Interviewer: What chemical problem does this site on the clostridial small ribosomal subunit protein bS6 pose?

Designer: Its strands expose hydrophobic side chains among acidic and basic ones, so a binder must cover a greasy surface while accommodating charges of both signs. All structures and outcomes here are computed predictions, untested by experiment.

Interviewer: The target sequence is: MDKYEILYIIRCDVEDDRKNAIVEKFENLVGTLGGTVDTLDKWGLKKFAYEIGKQNEGYYVLMNVTCSKEAQAEIDRQMRNDETILRQMIIKK

The starting nanobody, numbered sequentially along its chain, is: QVQLVESGGGLVQVGGSLRLSCVVSGSISSIYDMGWYRQAPGKRREMVADIMFVGETDYAGSVKGRFTISRDNAKKTSYLQMNNVKPEDTGVYYCRLDGKDDYWGQGTQVTVSS

Folding the sequences together gives this model.
């Protein structure tokens, strides 16, 4: 079990209720994979310096998690395959 | 409590080079973007260069090809290499950190002389 910092960006054109469902989805995924969400911080809408996915802003969410290497790889895979996620960054701490 | 300290400003001859540094101190998240802005007298502050945590960069058109932004995440530092400087590059250069919140440095003066 290691600690990871995960920052992901949700498309700004997704409705607020769906944004909340996406946050809950990935929070629950950590638990399903045997991990723990140590902190979750919704940074909110932030403008990009340049376009990402034809968008000028996105909804930023930061999670600090404790999980296995295999769990973080699966979280990364599911985020990459989710059309509502513009970008994710995962850092082992 | 988060502080950004710029250094490396000063006088430089037209066509010359100068390197600016910005060191971040204090408690912040591990993931943040950094950038450099500048302001000439009587003008609005403008973006010069941005660098994302993962190393992707963006530049104002007026400096593209002459300036290079870089970062050292272990040292919590960003750098702006200014080459082939022009009189219009004169101004106060501000370091920006873009994490959960925005933070700005106090600025460092760059003066381009002939």
């Amino acid at each position: 079990m290691d600690k990871y910092e995960i920052l992901y960006i949700i498309r700004c054109d997704v409705e607020d209720d769906r944004k909340n469902a996406i946050v809950e989805k990935f929070e629950n995924l950590v638990g399903t994979l045997g991990g723990t969400v140590d902190t979750l911080d919704k940074w909110g809408l932030k403008k990009f310096a340049y376009e990402i996915g034809k968008q000028n802003e996105g909804y930023y969410v930061l999670m600090n998690v404790t999980c296995s290497k295999e769990a973080q790889a699966e979280i990364d895979r599911q985020m990459r395959n989710d059309e509502t996620i513009l970008r994710q960054m995962i850092i082992k701490k | 409590q988060v502080q950004l300290v710029e250094s490396g400003g000063g006088l430089v001859q037209v066509g010359g080079s100068l390197r600016l540094s910005c060191v971040v101190s204090g408690s912040i998240s591990s993931i943040y973007d950094m950038g450099w802005y500048r302001q000439a007298p009587g003008k609005r502050r403008e973006m010069v260069a941005d660098i994302m945590f993962v190393g992707e960069t963006d530049y104002a058109g007026s400096v593209k090809g002459r300036f290079t932004i870089s970062r050292d995440n272990a040292k919590k530092t960003s750098y702006l290499q200014m080459n082939n400087v022009k009189p219009e590059d004169t101004g106060v250069y501000y370091c920006r950190l873009d994490g959960k919140d925005d933070y700005w440095g106090q600025g460092t003066q760059v003066t381009v002389s002939s």

What does the binder mutation G99A do? In CDR3, the backbone of Gly99 hydrogen-bonds to target Lys46.

Designer: The variant is more likely to bind, by the model, and becomes the parent sequence, on which further mutations are built. Ala99 keeps the bond, and binder Ser29 now touches target Trp43. The methyl group may steady the loop.

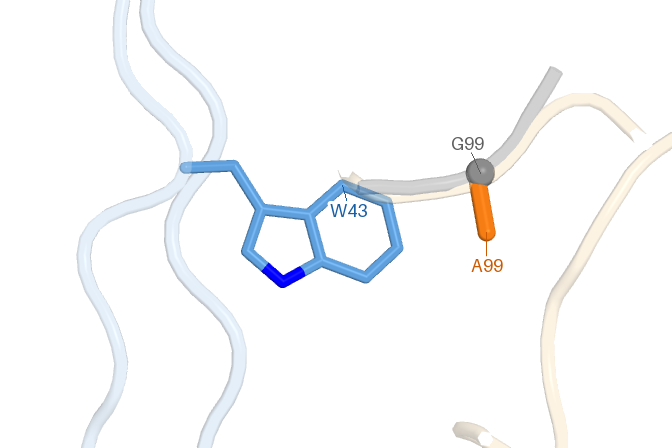
G99A beside target Trp43, with the old side chain gray, the new one orange and target residues blue. These views use one predicted model apiece and draw its polar contacts as dashes; the description keeps to bonds found in a majority of the models.

Interviewer: And K100R? Lys100 lies against target Asp41 and Trp43, forming a salt bridge with the aspartate.

Designer: By the model, binding is less likely, so lysine stays. Arginine makes the same contacts, salt bridge included, which leaves the loss unexplained.

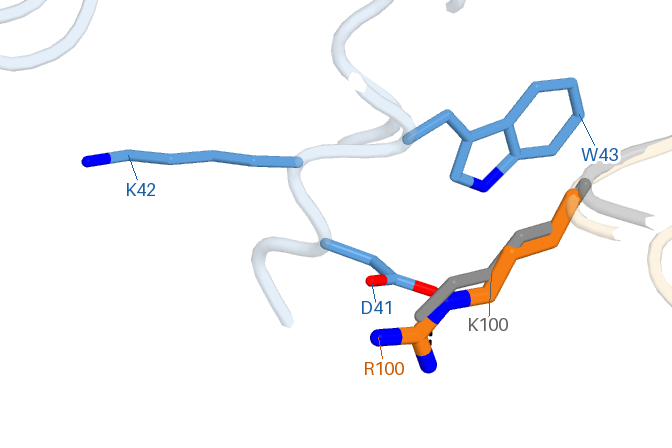
K100R with target Asp41, Lys42 and Trp43.

Interviewer: What about S30I, F53L and E56K together? Ser30 in CDR1 has a backbone hydrogen bond to target Glu5. In CDR2, Phe53 covers target Met89 and Ile91, while Glu56 grazes target Tyr50.

Designer: The model finds this variant far less likely to bind and cannot place it reliably. The new lysine might repel target Arg87, but no single mutation can be blamed.

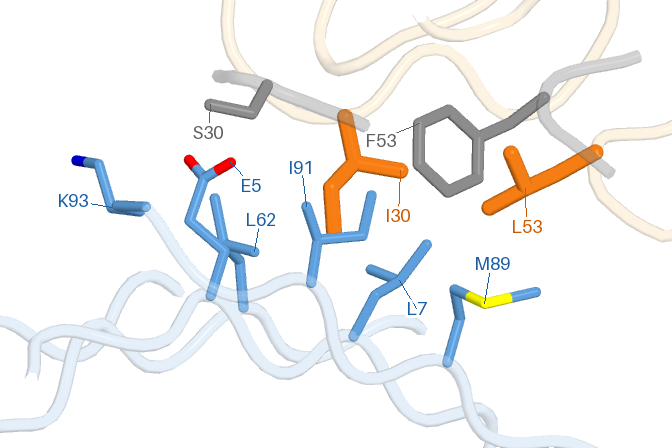
S30I and F53L with target Glu5, Leu7, Met89 and Ile91.

Interviewer: How do S29D, S30Q and F53W fare? Ser29 touches target Trp43, Ser30 bonds to target Glu5, and Phe53 rests on target Met89 and Ile91.

Designer: Binding becomes far less likely in the prediction, with no dependable arrangement of the complex. An acid near target Glu5 or the added bulk could be responsible.

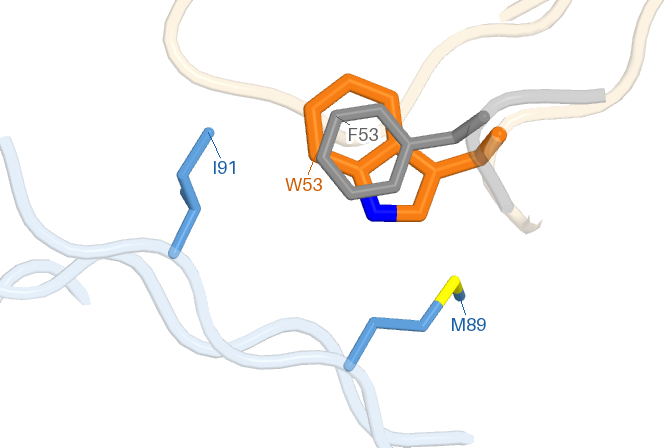
F53W, laid onto the parent's pose, with target Met89 and Ile91.

Interviewer: What happens with K100I, at the lysine that meets target Asp41 and Trp43?

Designer: It is far less likely to bind, by the model, and its position is uncertain. Isoleucine cannot form a salt bridge, which probably matters beside an aspartate.

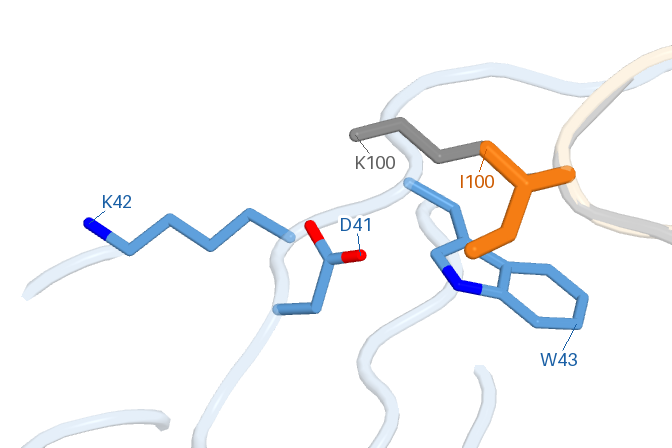
K100I, laid onto the parent's pose, with target Asp41, Lys42 and Trp43.

Interviewer: And S29H, V54W and K100I? Ser29 contacts target Trp43, Val54 sits on target Met89, and Lys100 pairs with target Asp41.

Designer: This combination is also far less likely to bind, and the model settles on no orientation. K100I alone does large damage, so little can be inferred about the other two.

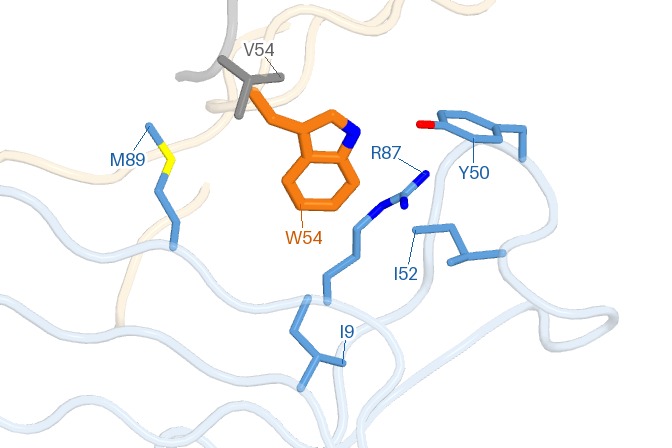
V54W with target Ile9, Tyr50, Ile52, Arg87 and Met89.

Interviewer: What of I31R? In CDR1, Ile31 nestles among target Glu5, Leu7, Met89 and Ile91, with a backbone hydrogen bond to that glutamate.

Designer: The model makes binding far less likely and offers no trustworthy complex. Despite the nearby acid, this patch is mostly hydrophobic, and burying a long, charged side chain there is presumably costly.

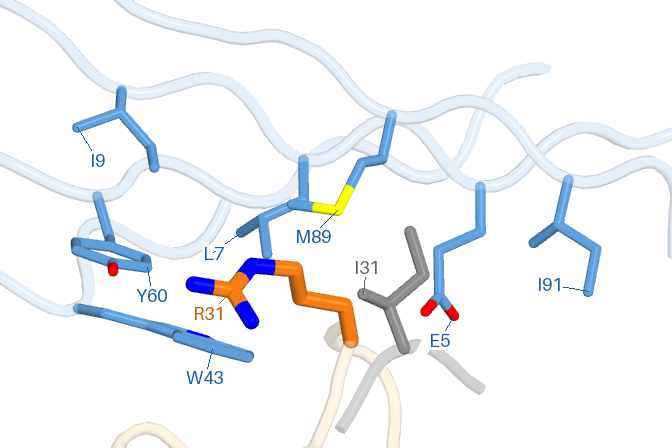
I31R, laid onto the parent's pose, with target Glu5, Leu7, Met89 and Ile91.

Interviewer: How about S29M, where the serine touches target Trp43?

Designer: That variant is predicted to be far less likely to bind, and it cannot be positioned with confidence. Methionine often suits aromatic neighbours, but this loop may need something small and polar.

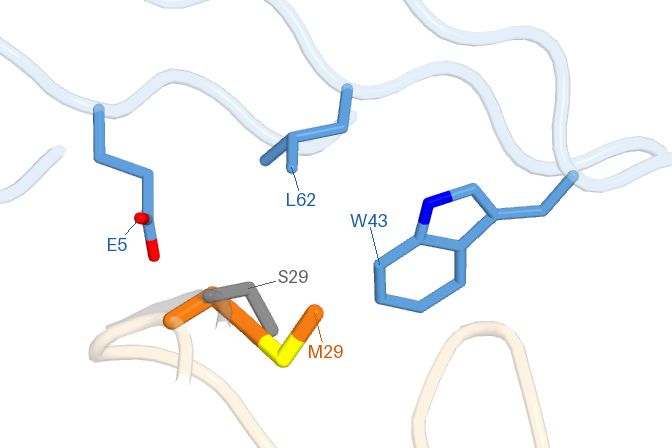
S29M with target Glu5, Trp43 and Leu62.

Interviewer: And K100H, replacing the lysine against target Asp41 and Trp43?

Designer: Far less likely to bind, by the model, with no clear placement. Histidine is shorter and mostly uncharged at neutral pH, so it probably pairs poorly with the aspartate. The parent sequence still carries only G99A.

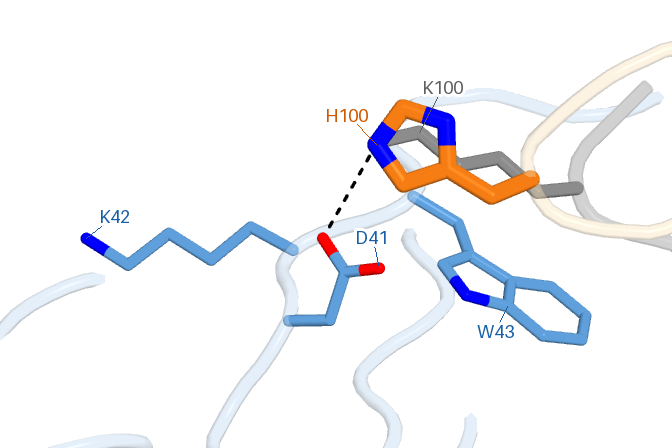
K100H with target Asp41, Lys42 and Trp43.

Interviewer: What does D58Y do? In the parent sequence, Asp58 of CDR2 has no consistent contact with the target.

Designer: It makes binding far more likely, by the model, and is carried forward. Tyr58 lies against target Tyr50, and binder Asp50 now touches and hydrogen-bonds to that same residue. An aromatic ring plausibly covers this target loop as a short acid cannot.

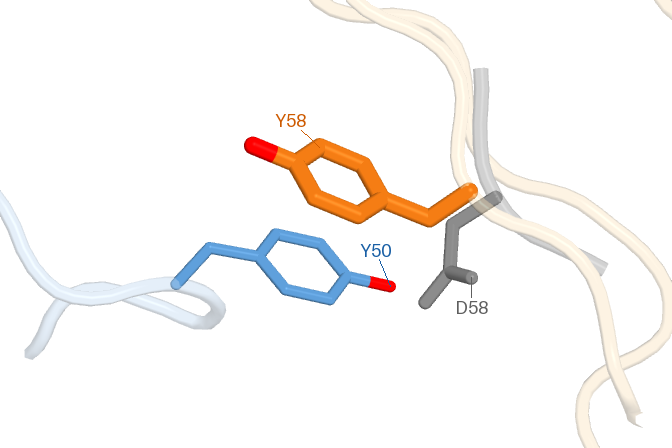
D58Y with target Tyr50.

Interviewer: What about I31L? Ile31 still has its backbone bond to target Glu5 and contacts target Leu7, Met89 and Ile91.

Designer: On this parent sequence, the model finds it far less likely to bind, so isoleucine stays. Leucine reaches target Ile6 too, and binder Ser29 and Ser30 gain hydrogen bonds to target Glu5. However, position 31 loses its backbone bond, and binder Phe53 leaves target Met89. The different branching may shift how the loops sit.

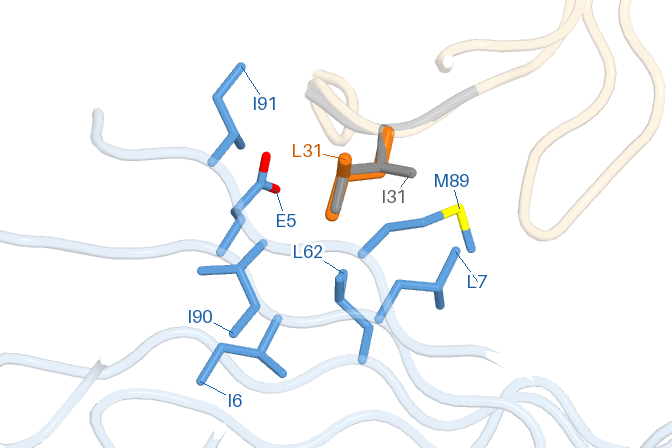
I31L with target Glu5, Ile6, Leu7, Met89 and Ile91.

Interviewer: And S29A, at the serine beside target Trp43?

Designer: By the model, the variant is far less likely to bind. Alanine still touches the tryptophan, but binder Asp50 loses its hold on target Tyr50. The serine hydroxyl may help shape CDR1, although the local contacts do not explain so large a drop.

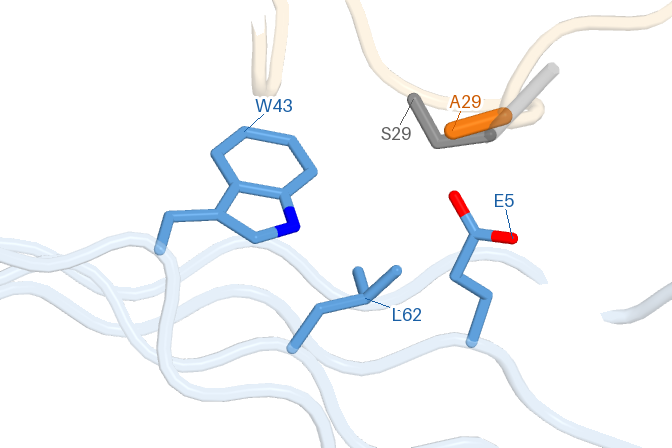
S29A with target Glu5, Trp43 and Leu62.

Interviewer: How do S29K, M52R and F53W compare? Ser29 touches target Trp43, Met52 meets target Tyr50, and Phe53 covers target Met89 and Ile91.

Designer: Binding is predicted to be less likely, so the parent sequence stands. Lys29 only brushes target Glu5, Trp53 retains target Ile91 alone, and Arg52 comes close to target Arg87. That repulsion, with the loss of binder Ser30's backbone bond, may outweigh a new salt bridge from binder Asp102 to target Lys46.

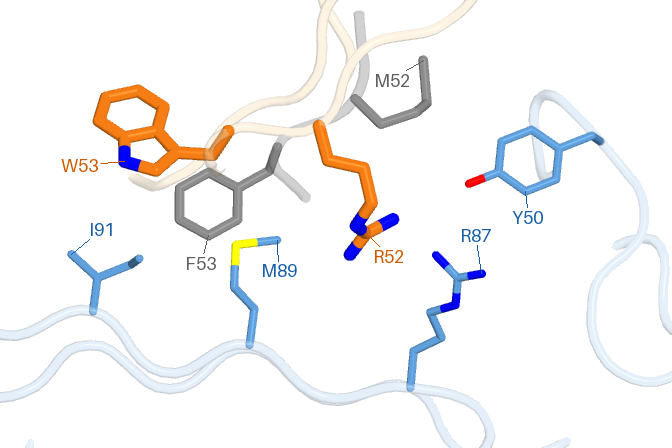
M52R and F53W with target Tyr50, Arg87, Met89 and Ile91.

Interviewer: What about V54T, E56D and D98L? Val54 rests on target Met89, while Glu56 and Asp98 form salt bridges with target Arg87 and Lys46, respectively.

Designer: The variant is more likely to bind, by the model, and all three mutations enter the parent sequence. Thr54 touches target Arg87, Asp56 keeps that salt bridge, and Leu98 lies against target Lys46. Binder Asp33, Met47 and Met52 gain contacts with target Tyr60, Ala49 and Ile52, respectively, while some contacts with target Tyr50 and Ile91 disappear. The interface seems to resettle, and the credit belongs to the set.

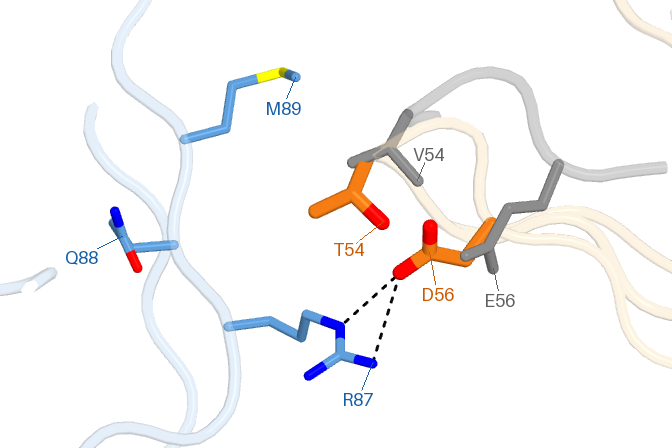
V54T and E56D with target Arg87, Gln88 and Met89.

Interviewer: And F53L, D56M and L98N? Phe53 now spans target Leu7, Ile9, Arg87, Gln88 and Met89. Asp56 pairs with target Arg87, and Leu98 touches target Lys46.

Designer: The model judges binding far less likely and gives no reliable structure. Losing the broad ring or the salt bridge could each hurt, but the three effects cannot be separated.

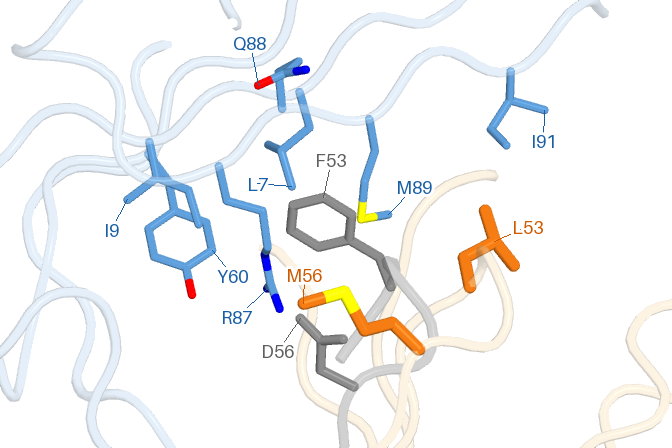
F53L and D56M with target Leu7, Ile9, Arg87 and Met89.

Interviewer: What comes of T54V, D56T and A99V? Thr54 and Asp56 both engage target Arg87, while Ala99 touches target Trp43 and bonds to target Lys46.

Designer: Together they leave the nanobody far less likely to bind, by the model, and its placement unresolved. Threonine cannot supply the salt bridge, and valine at 99 may crowd the tryptophan, though neither cause is isolated.

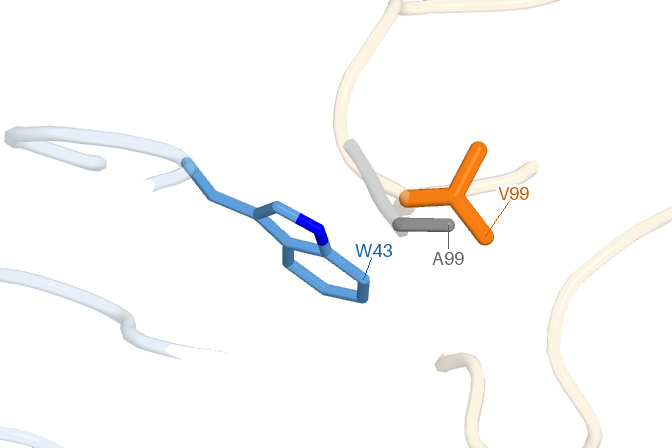
A99V with target Trp43.

Interviewer: And A99I alone, at that alanine contacting target Trp43 and Lys46?

Designer: Binding is far less likely in the model, so alanine stays. Isoleucine keeps both contacts, but binder Ile31 loses its backbone bond to target Glu5, and binder Met52 parts from target Arg87. Extra bulk here may push the other loops out of position.

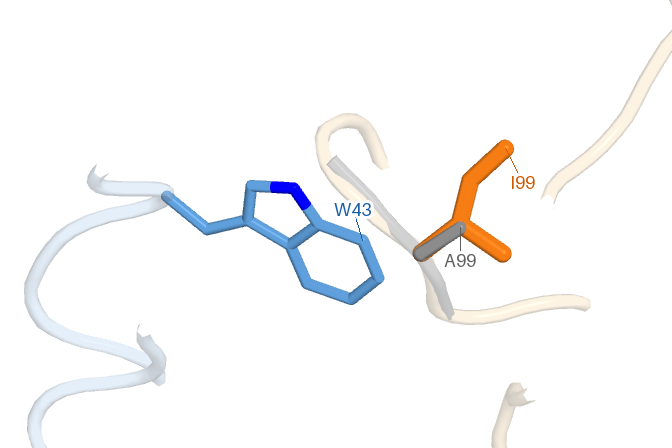
A99I with target Trp43.

Interviewer: What does I31L do on the current parent sequence? Ile31 touches target Glu5, Ile6, Leu7, Met89 and Ile91, with its backbone bond to the glutamate.

Designer: This time the variant is more likely to bind, by the model, and is kept. Leu31 preserves all those contacts, including the bond it lost before. Binder Phe53 gains target Tyr60 and binder Thr54 gains target Met89, while binder Ser29 leaves target Trp43. The intervening mutations at 54, 56 and 98 apparently let leucine fit without disturbing the backbone.

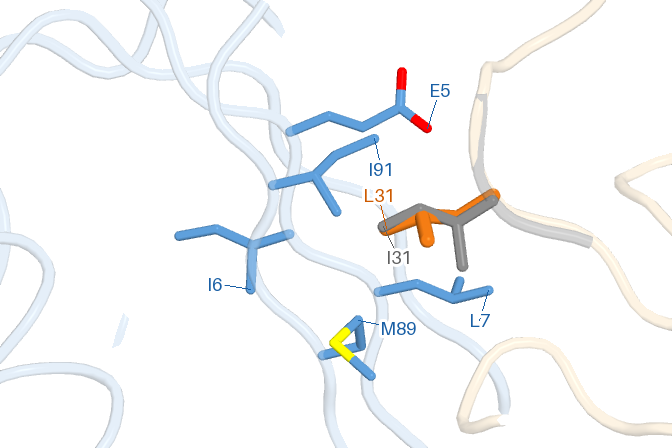
I31L with target Glu5, Ile6, Leu7, Met89 and Ile91.

Interviewer: Which design is best overall?

Designer: That one, carrying I31L, V54T, E56D, D58Y, D98L and G99A. By the model, it is far more likely to bind than the starting nanobody, and its interface is confidently predicted.

Its sequence is: QVQLVESGGGLVQVGGSLRLSCVVSGSISSLYDMGWYRQAPGKRREMVADIMFTGDTYYAGSVKGRFTISRDNAKKTSYLQMNNVKPEDTGVYYCRLLAKDDYWGQGTQVTVSS

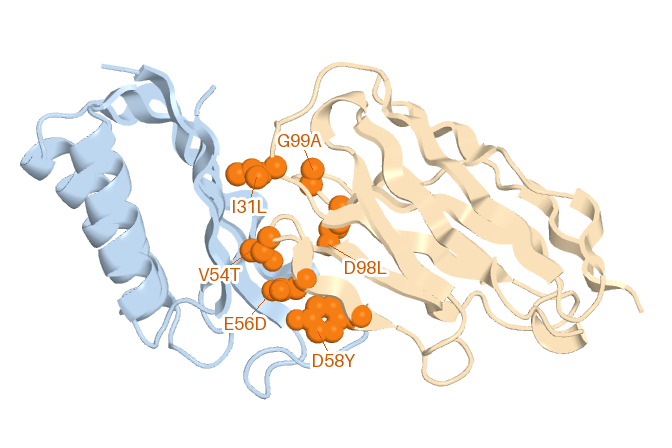
The whole final complex, with the target pale blue, the binder pale orange and side chains that differ from the start as orange spheres.

Interviewer: So what does this target want from a binder?

Designer: The predictions favor a hydrophobic centre: an aliphatic residue at binder position 31 over target Leu7, Met89 and Ile91, with Phe53 alongside. Backbone hydrogen bonds from binder positions 30 and 31 hold target Glu5, and the preference for leucine or isoleucine tracks which one preserves the bond at 31.

Around that centre, they favor tyrosine at 58 against target Tyr50, an acid at 56 facing target Arg87, and lysine at 100 beside target Asp41 and Trp43. Alanine suits position 99, where the backbone meets target Lys46. Binder Thr54, Asp56 and Leu98 are supported only as a group, and Phe53 is never changed alone.

They disfavor arginine at 31, bulky branching at 99, and every replacement tried for binder Ser29 or Lys100, even conservative ones. Positive charge near target Arg87 also looks unfavorable, though that evidence comes only from combined mutations.